The binder, a nanobody, covers a patch of helices and connecting loops on a helix-turn-helix domain protein, where charged side chains lie among tyrosines and other nonpolar groups. Every structure and outcome here comes from computation, and no affinity has been measured.

Target sequence: MKYNEILRKERKKRNIKVKDLAEVLNVKEDTYYKYEQGKNEPDLDTMIKLADYYNVSMDYISGRYEDKRNKDT

Starting nanobody: QVQLVESGGGLVQAGGSLRLSCAASGFTVSSSNMHWYRQAPGKEREWVAAIMMSGGPTHYADSVKGRFTISRDNAKNTVYLQMNSLKPEDTAVYYCNVNRRSLGGTPELYWGQGTQVTVSA

Backbone model:
């Protein structure tokens, strides 16, 4: 699972509005939508904010850990 | 065992205030991301506020910013939601939520039973 799919999954799981999450990250809504669409990659600082907000590792939110978790089923 | 117990809900007139409490057990609130959510009848549960671990920031949904304040008391292992200038649209069941990180770095979410807040016009 790529980073953009993980971002969409975690946001929807928490039912947080894009407007509110974009404010957490200090980005515009359009910018955040492009992250979830996979059109733009968040910079390192933004990915760290996302990992901190979701309380997950950088391995997980980047998709590296999620690939390993999917194989354990 | 992780448990979250909300309290402090009730009936209040518009413009009034309430303070909700979330007593936690089975983990330390200061080392976890703690959130408040709410759910009105027939609607999806919506995010309200967050307090991040280890002296991290607080965050608020646009709909409550300036009116609600999330805080914690580490000695009581309790999180609070101070709700001021309440409006009828704030009527909902309020849920406490913990967002814990597993040893593998994945998220673990736990929920309380909820406390009802009713704001009359």
């Amino acid at each position: 699972m790529k980073y953009n799919e993980i971002l969409r999954k975690e946001r929807k799981k928490r039912n947080i509005k894009v407007k509110d999450l974009a404010e957490v990250l200090n980005v515009k809504e359009d910018t955040y939508y492009k992250y979830e669409q996979g059109k733009n990659e968040p910079d390192l600082d933004t990915m760290i904010k996302l990992a901190d907000y979701y309380n997950v590792s950088m391995d997980y939110i980047s998709g590296r850990y999620e690939d390993k978790r999917n194989k354990d089923t | 065992q992780v448990q979250l117990v909300e309290s402090g809900g009730g009936l209040v007139q518009a413009g009034g205030s309430l303070r909700l409490s979330c007593a936690a057990s089975g983990f330390t609130v200061s080392s976890s991301n703690m959130h408040w959510y709410r759910q009105a009848p027939g609607k999806e549960r919506e995010w309200v506020a967050a307090i991040m671990m280890s002296g991290g920031p607080t965050h608020y949904a646009d709909s409550v910013k300036g009116r609600f304040t999330i805080s914690r008391d580490n000695a009581k292992n309790t999180v609070y939601l101070q709700m001021n200038s309440l409006k009828p649209e704030d009527t909902a069941v309020y849920y406490c939520n913990v967002n814990r990180r597993s040893l593998g770095g994945t998220p673990e979410l736990y929920w309380g039973q909820g406390t009802q807040v009713t704001v009359s016009a």

Positions are numbered sequentially, not by an antibody scheme. At the start, the nanobody's framework lies along target residues 14 to 23, CDR1 and CDR2 meet target Y53, and CDR3 reaches from target K13 to Y60 and beyond. Each mutant is made from, and compared with, the best design so far, called the template.

## Mutant 1: CDR3

What does T to G at position 106 do?

Prediction: The substitution is predicted to be harmless, and the template stays. Threonine rests against target Y60, Y65 and R69, whereas glycine only grazes V56 and Y60. The threonine's packing therefore seems dispensable.

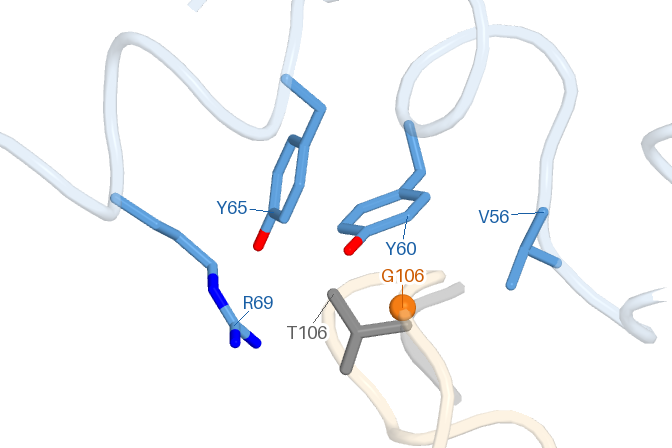
T to G at position 106 near target V56, Y60, Y65 and R69, with the old side chain gray, the new one orange and target residues blue. The close-ups each come from a single predicted structure, whose polar contacts are dashed; the discussion ignores those that don't recur across predictions.

## Mutant 2: CDR2 and CDR3

What follows from combining S to I at position 54, G to E at position 55 and P to A at position 107?

Prediction: This mutant is predicted to bind worse and is dropped. In the template, binder S54 and G55 make no lasting contact, while P107 leans on target V56 and Y60. The mutant cannot be placed reliably on the target, and no single substitution can be blamed.

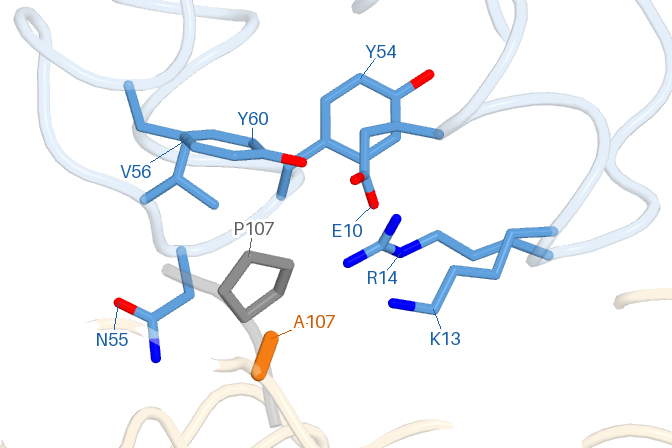
P to A at position 107, overlaid on the earlier pose, near target K13, R14, V56 and Y60.

## Mutant 3: CDR1

How does N to W at position 33 fare?

Prediction: A weaker binder is expected, so asparagine stays. It hydrogen-bonds to the backbone of target D52 and Y53, whereas tryptophan lies against V24 and Y53. Binder M52 and H59 both lose their packing on that tyrosine, suggesting that the large ring displaces useful neighbors.

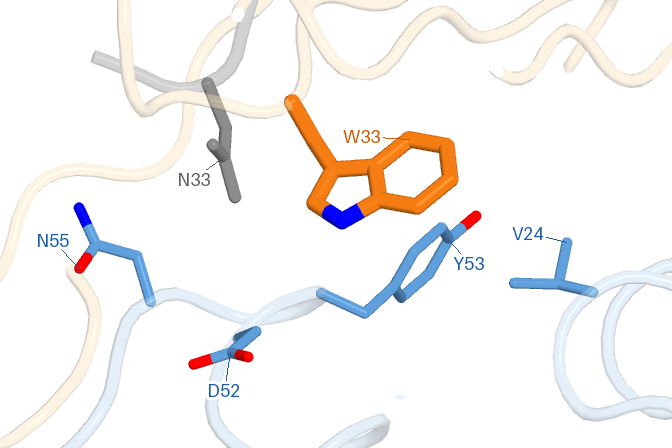
N to W at position 33, with target V24, D52 and Y53.

## Mutant 4: CDR3

What happens with R to M at position 101?

Prediction: The mutant is inferior by the score and is set aside. Arginine lies along target N55 and V56 and hydrogen-bonds to the V56 backbone. Methionine touches V56 and Y60, but its side chain cannot donate that bond. Binder G105 also loses its backbone bond to target S57, so arginine may help position the loop.

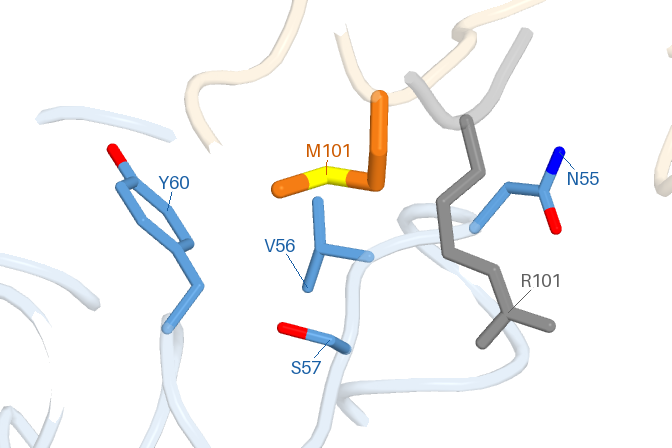
R to M at position 101, with target N55, V56, S57 and Y60.

## Mutant 5: CDR3

What is the effect of G to Y at position 105?

Prediction: The score is about level, and the template is kept. Glycine pairs backbone to backbone with target S57, while tyrosine meets target I48 in a different pose. The tie thus says little about whether tyrosine fits the original arrangement.

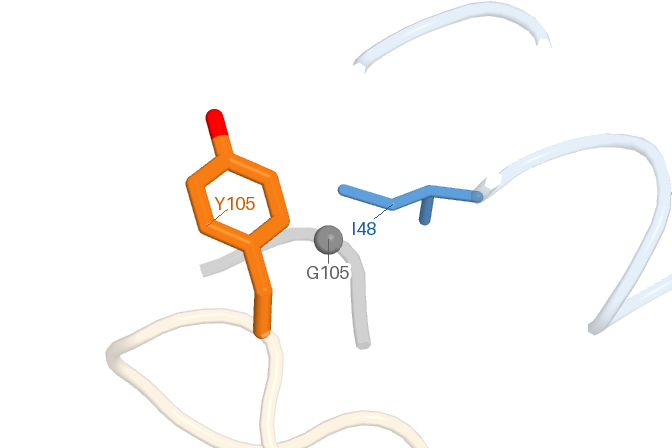
G to Y at position 105 near target I48, with the old binder overlaid on the new pose.

## Mutant 6: CDR3

What comes of N to A at position 99, G to S at position 104 and T to G at position 106 together?

Prediction: This mutant is predicted to bind better and becomes the template. Alanine gives up asparagine's hydrogen bonds to target R14 and the Y54 backbone, but keeps the backbone bond to N55. Binder S104 has no lasting contact, and G106 again sheds threonine's packing. Meanwhile binder R101 shifts from target N55 toward S57, and P107 reaches target E10. The loop may settle more comfortably, but the credit belongs to the combination.

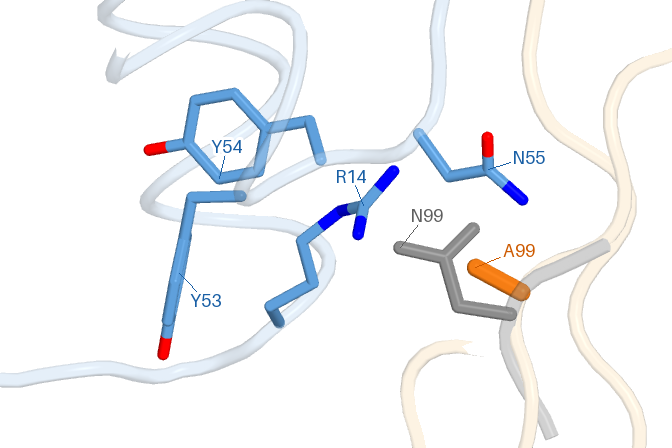
N to A at position 99, with target R14, Y53, Y54 and N55.

## Mutant 7: CDR2

How does H to N at position 59 affect the design?

Prediction: The substitution is predicted to be harmful, and histidine remains. Both side chains touch target V24, so the contacts leave the result unexplained. A flat ring may simply cover valine better than a small amide does.

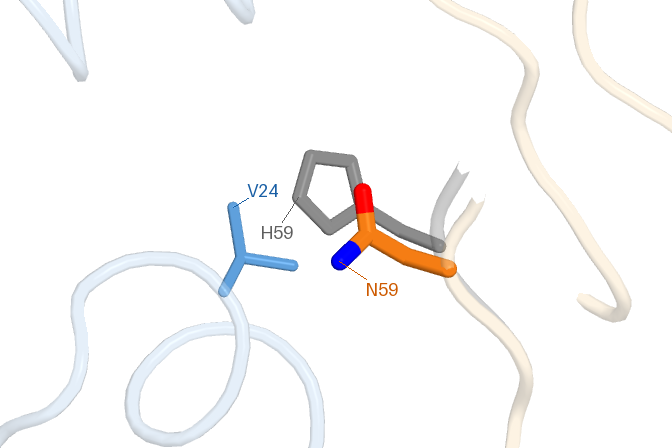
H to N at position 59, beside target V24.

## Mutant 8: CDR2

What does A to Q at position 50 bring?

Prediction: A much weaker binder is expected, and the template stands. Alanine just brushes target Y53, whereas glutamine presses against it. The likely cost is crowding, or burial of a polar amide without a partner.

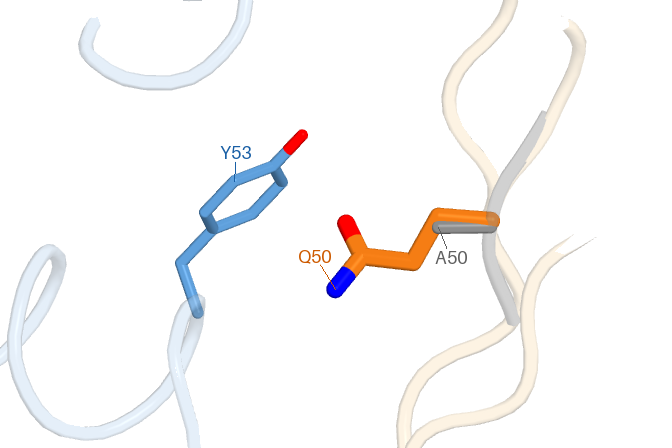
A to Q at position 50, beside target Y53.

## Mutant 9: CDR3

What happens with S to G at position 104, which restores the starting residue?

Prediction: The change is predicted to be neutral, so the template keeps serine. Serine has no stable contact, and glycine only skims target Y65. Since glycine at 106 is also neutral alone, the gain in mutant 6 may come from alanine at 99, by itself or with that glycine.

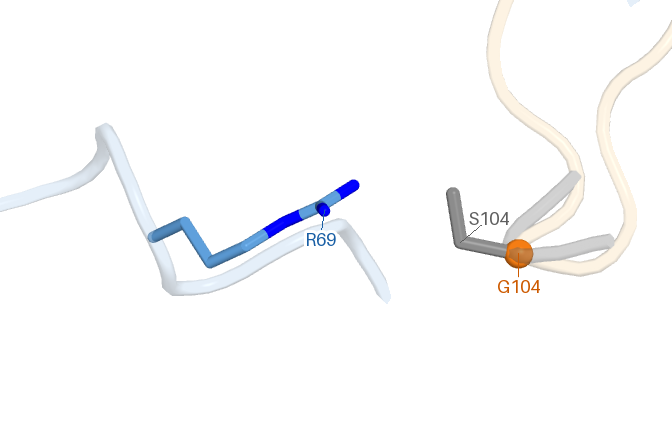
S to G at position 104, near target R69.

## Mutant 10: CDR3

How does A to F at position 99 compare?

Prediction: The mutant is expected to bind about as well, and alanine stays. Phenylalanine retains the backbone bond to target N55 and adds packing against R14, Y53 and Y54. There appears to be room for a ring, but filling it brings no clear benefit.

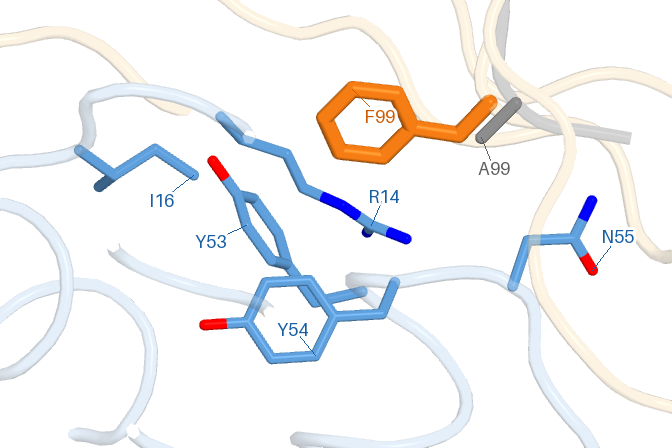
A to F at position 99, with target R14, Y53, Y54 and N55.

## Mutant 11: CDR2

What results from M to R at position 53?

Prediction: The mutant is superior by the score and takes over as the template. Neither side chain holds a steady contact, although binder W47 gains a backbone hydrogen bond with target N15. The contacts offer no direct explanation; attraction between arginine and the acidic target D52 is one possibility.

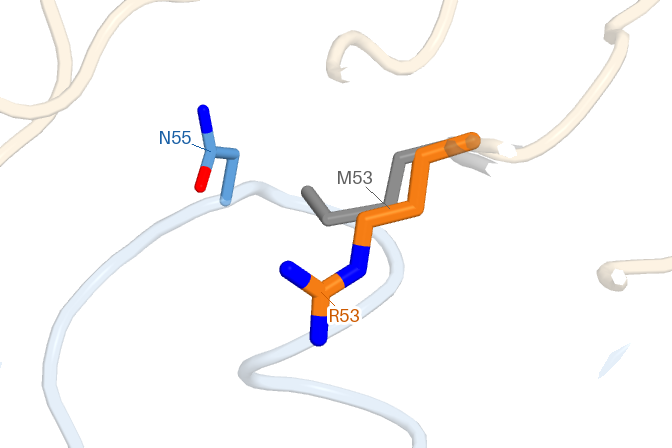
M to R at position 53, near target N55.

## Mutant 12: CDR3

What does L to Q at position 109 do?

Prediction: This mutant is predicted to bind far worse and is discarded. Leucine nestles against target K13 and R14, while glutamine hardly reaches them. Lysine and arginine have long hydrocarbon stems beneath their charged tips, which probably suit a nonpolar partner.

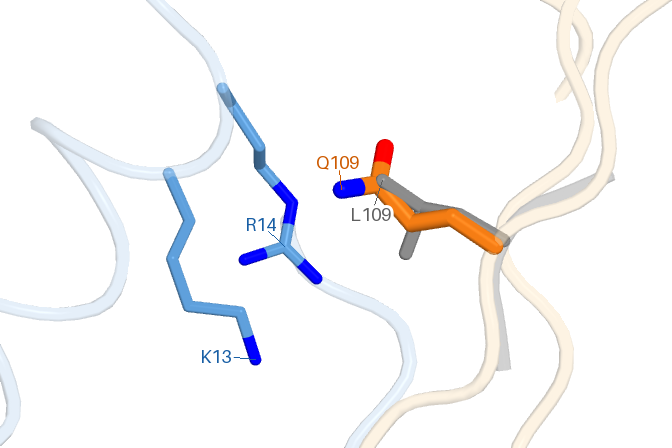
L to Q at position 109, with target K13 and R14.

## Mutant 13: CDR1 and CDR3

How do N to W at position 33, A to Y at position 99 and G to Q at position 105 work together?

Prediction: The combination is predicted to be very harmful and is not kept. Tryptophan lies against target V24, D52 and Y53 and hydrogen-bonds to D52, while tyrosine occupies the site beside R14, Y53 and Y54. Glutamine loses glycine's bond to target S57, and binder W47 and M52 lose interactions with target Y53. Mutant 3 makes tryptophan a suspect, but the effects cannot be separated.

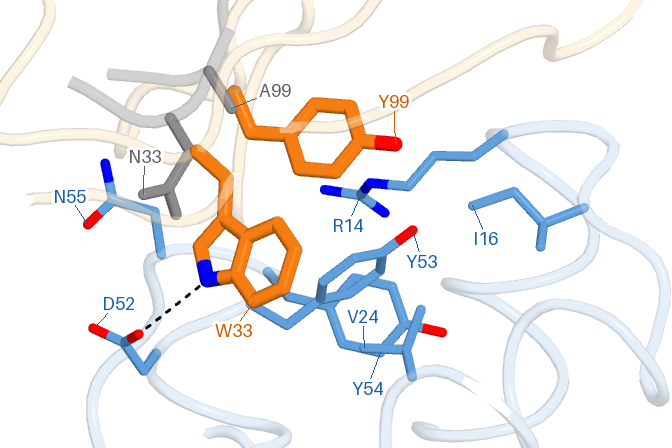
A to Y at position 99 and N to W at position 33, with target R14, V24, D52, Y53 and Y54.

## Mutant 14: CDR3

What follows from P to H at position 107?

Prediction: The mutant is markedly inferior by the score, so the template is unchanged. Proline touches target E10, V56 and Y60. Histidine hydrogen-bonds to E10 and R14 and rests on K13, R14 and V56, but leaves Y60. Binder W47 and R101 lose bonds to target N15 and N55, respectively. The larger polar ring may disturb the fit more than its new bonds repay.

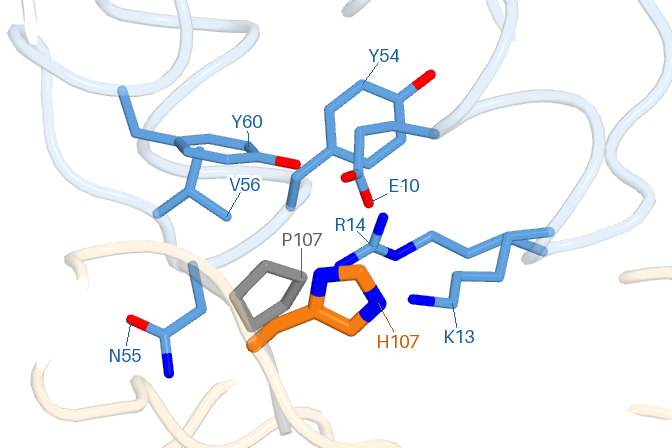
P to H at position 107, with target E10, K13, R14, V56 and Y60.

## Mutant 15: CDR3

What is the joint effect of S to I at position 104, G to I at position 106 and L to K at position 109?

Prediction: Far weaker binding is expected, and the mutant is dropped. The pose changes, and neither isoleucine finds a lasting contact. Lysine leaves leucine's site on target K13 and R14 and bonds to the N55 backbone. Repulsion from those positive residues is plausible, though the isoleucines may contribute too.

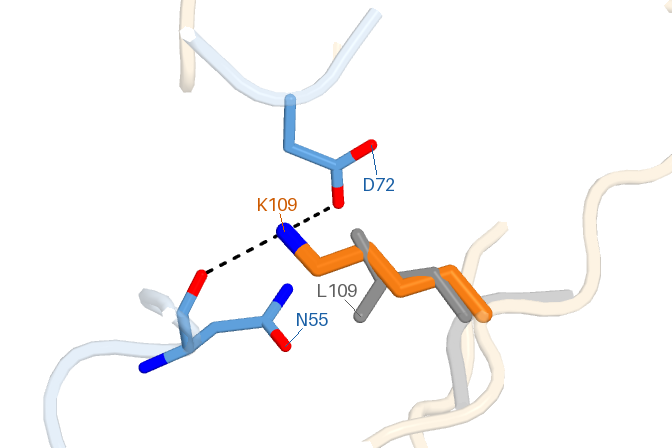
L to K at position 109 near target N55 and D72, with the old binder overlaid on the new pose.

## Mutant 16: CDR2

How does P to T at position 57 fare?

Prediction: The substitution is predicted to be harmless but brings no gain, so proline stays. Neither residue engages the target steadily, which probably explains the tolerance.

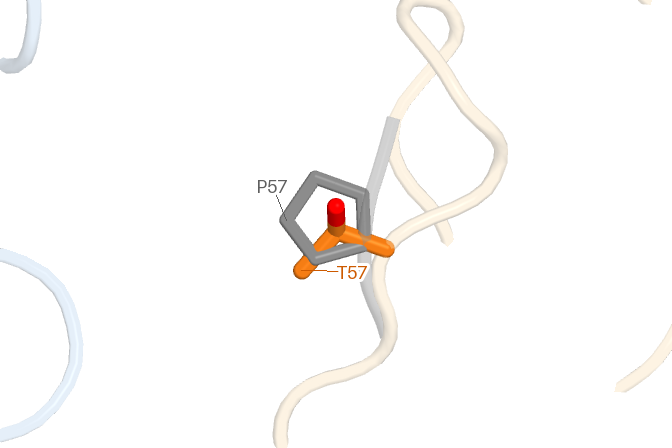
P to T at position 57, with no target residue close enough to draw.

## Mutant 17: CDR3

What does P to A at position 107 do on its own?

Prediction: The substitution is predicted to be helpful and is carried forward. Proline's packing on target E10, V56 and Y60 gives way to a backbone hydrogen bond with K13. Alanine may free the backbone without adding histidine's bulk. The poor showing of mutant 2 may therefore reflect its CDR2 substitutions or its different template.

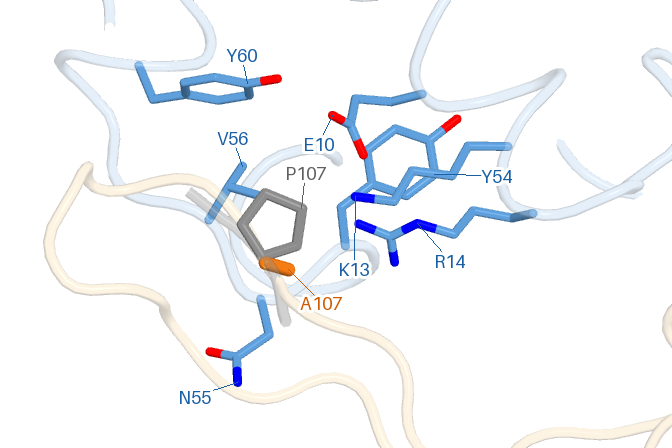
P to A at position 107, with target E10, K13, R14, V56 and Y60.

## The overall best design

Mutant 17 is the best design and is predicted to bind far better than the start, with a confidently modelled interface. It carries M to R at position 53, N to A at position 99, G to S at position 104, T to G at position 106 and P to A at position 107. In this model, binder R53 forms a salt bridge with target D52.

Final nanobody: QVQLVESGGGLVQAGGSLRLSCAASGFTVSSSNMHWYRQAPGKEREWVAAIMRSGGPTHYADSVKGRFTISRDNAKNTVYLQMNSLKPEDTAVYYCNVARRSLSGGAELYWGQGTQVTVSA

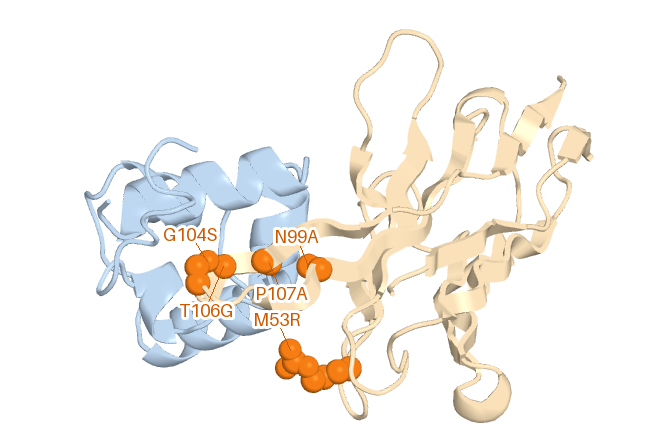
The whole final complex, with the target pale blue, the binder pale orange and side chains that differ from the start as orange spheres.

## What this target wants

The predictions favor nonpolar leucine at binder position 109 against target K13 and R14, arginine at 101 along target V56, and arginine at 53 near target D52. Around target Y53 and V24, they favor small polar N33, compact A50 and the ring of H59. Binder positions 99, 105 and 107 contribute backbone hydrogen bonds, with alanine sufficient at 99 and preferred at 107.

The framework also carries the modelled interface, though it goes untested: binder Y37, R45 and W47 meet target residues 14 to 16, while D62 and K65 form salt bridges with target K19 and E23.

The predictions argue against extra bulk at binder positions 33, 50 and 107, a polar side chain at 109, and the loss of arginine at 101 or histidine at 59. Added contacts do not reliably raise predicted binding, especially when they cost neighboring ones.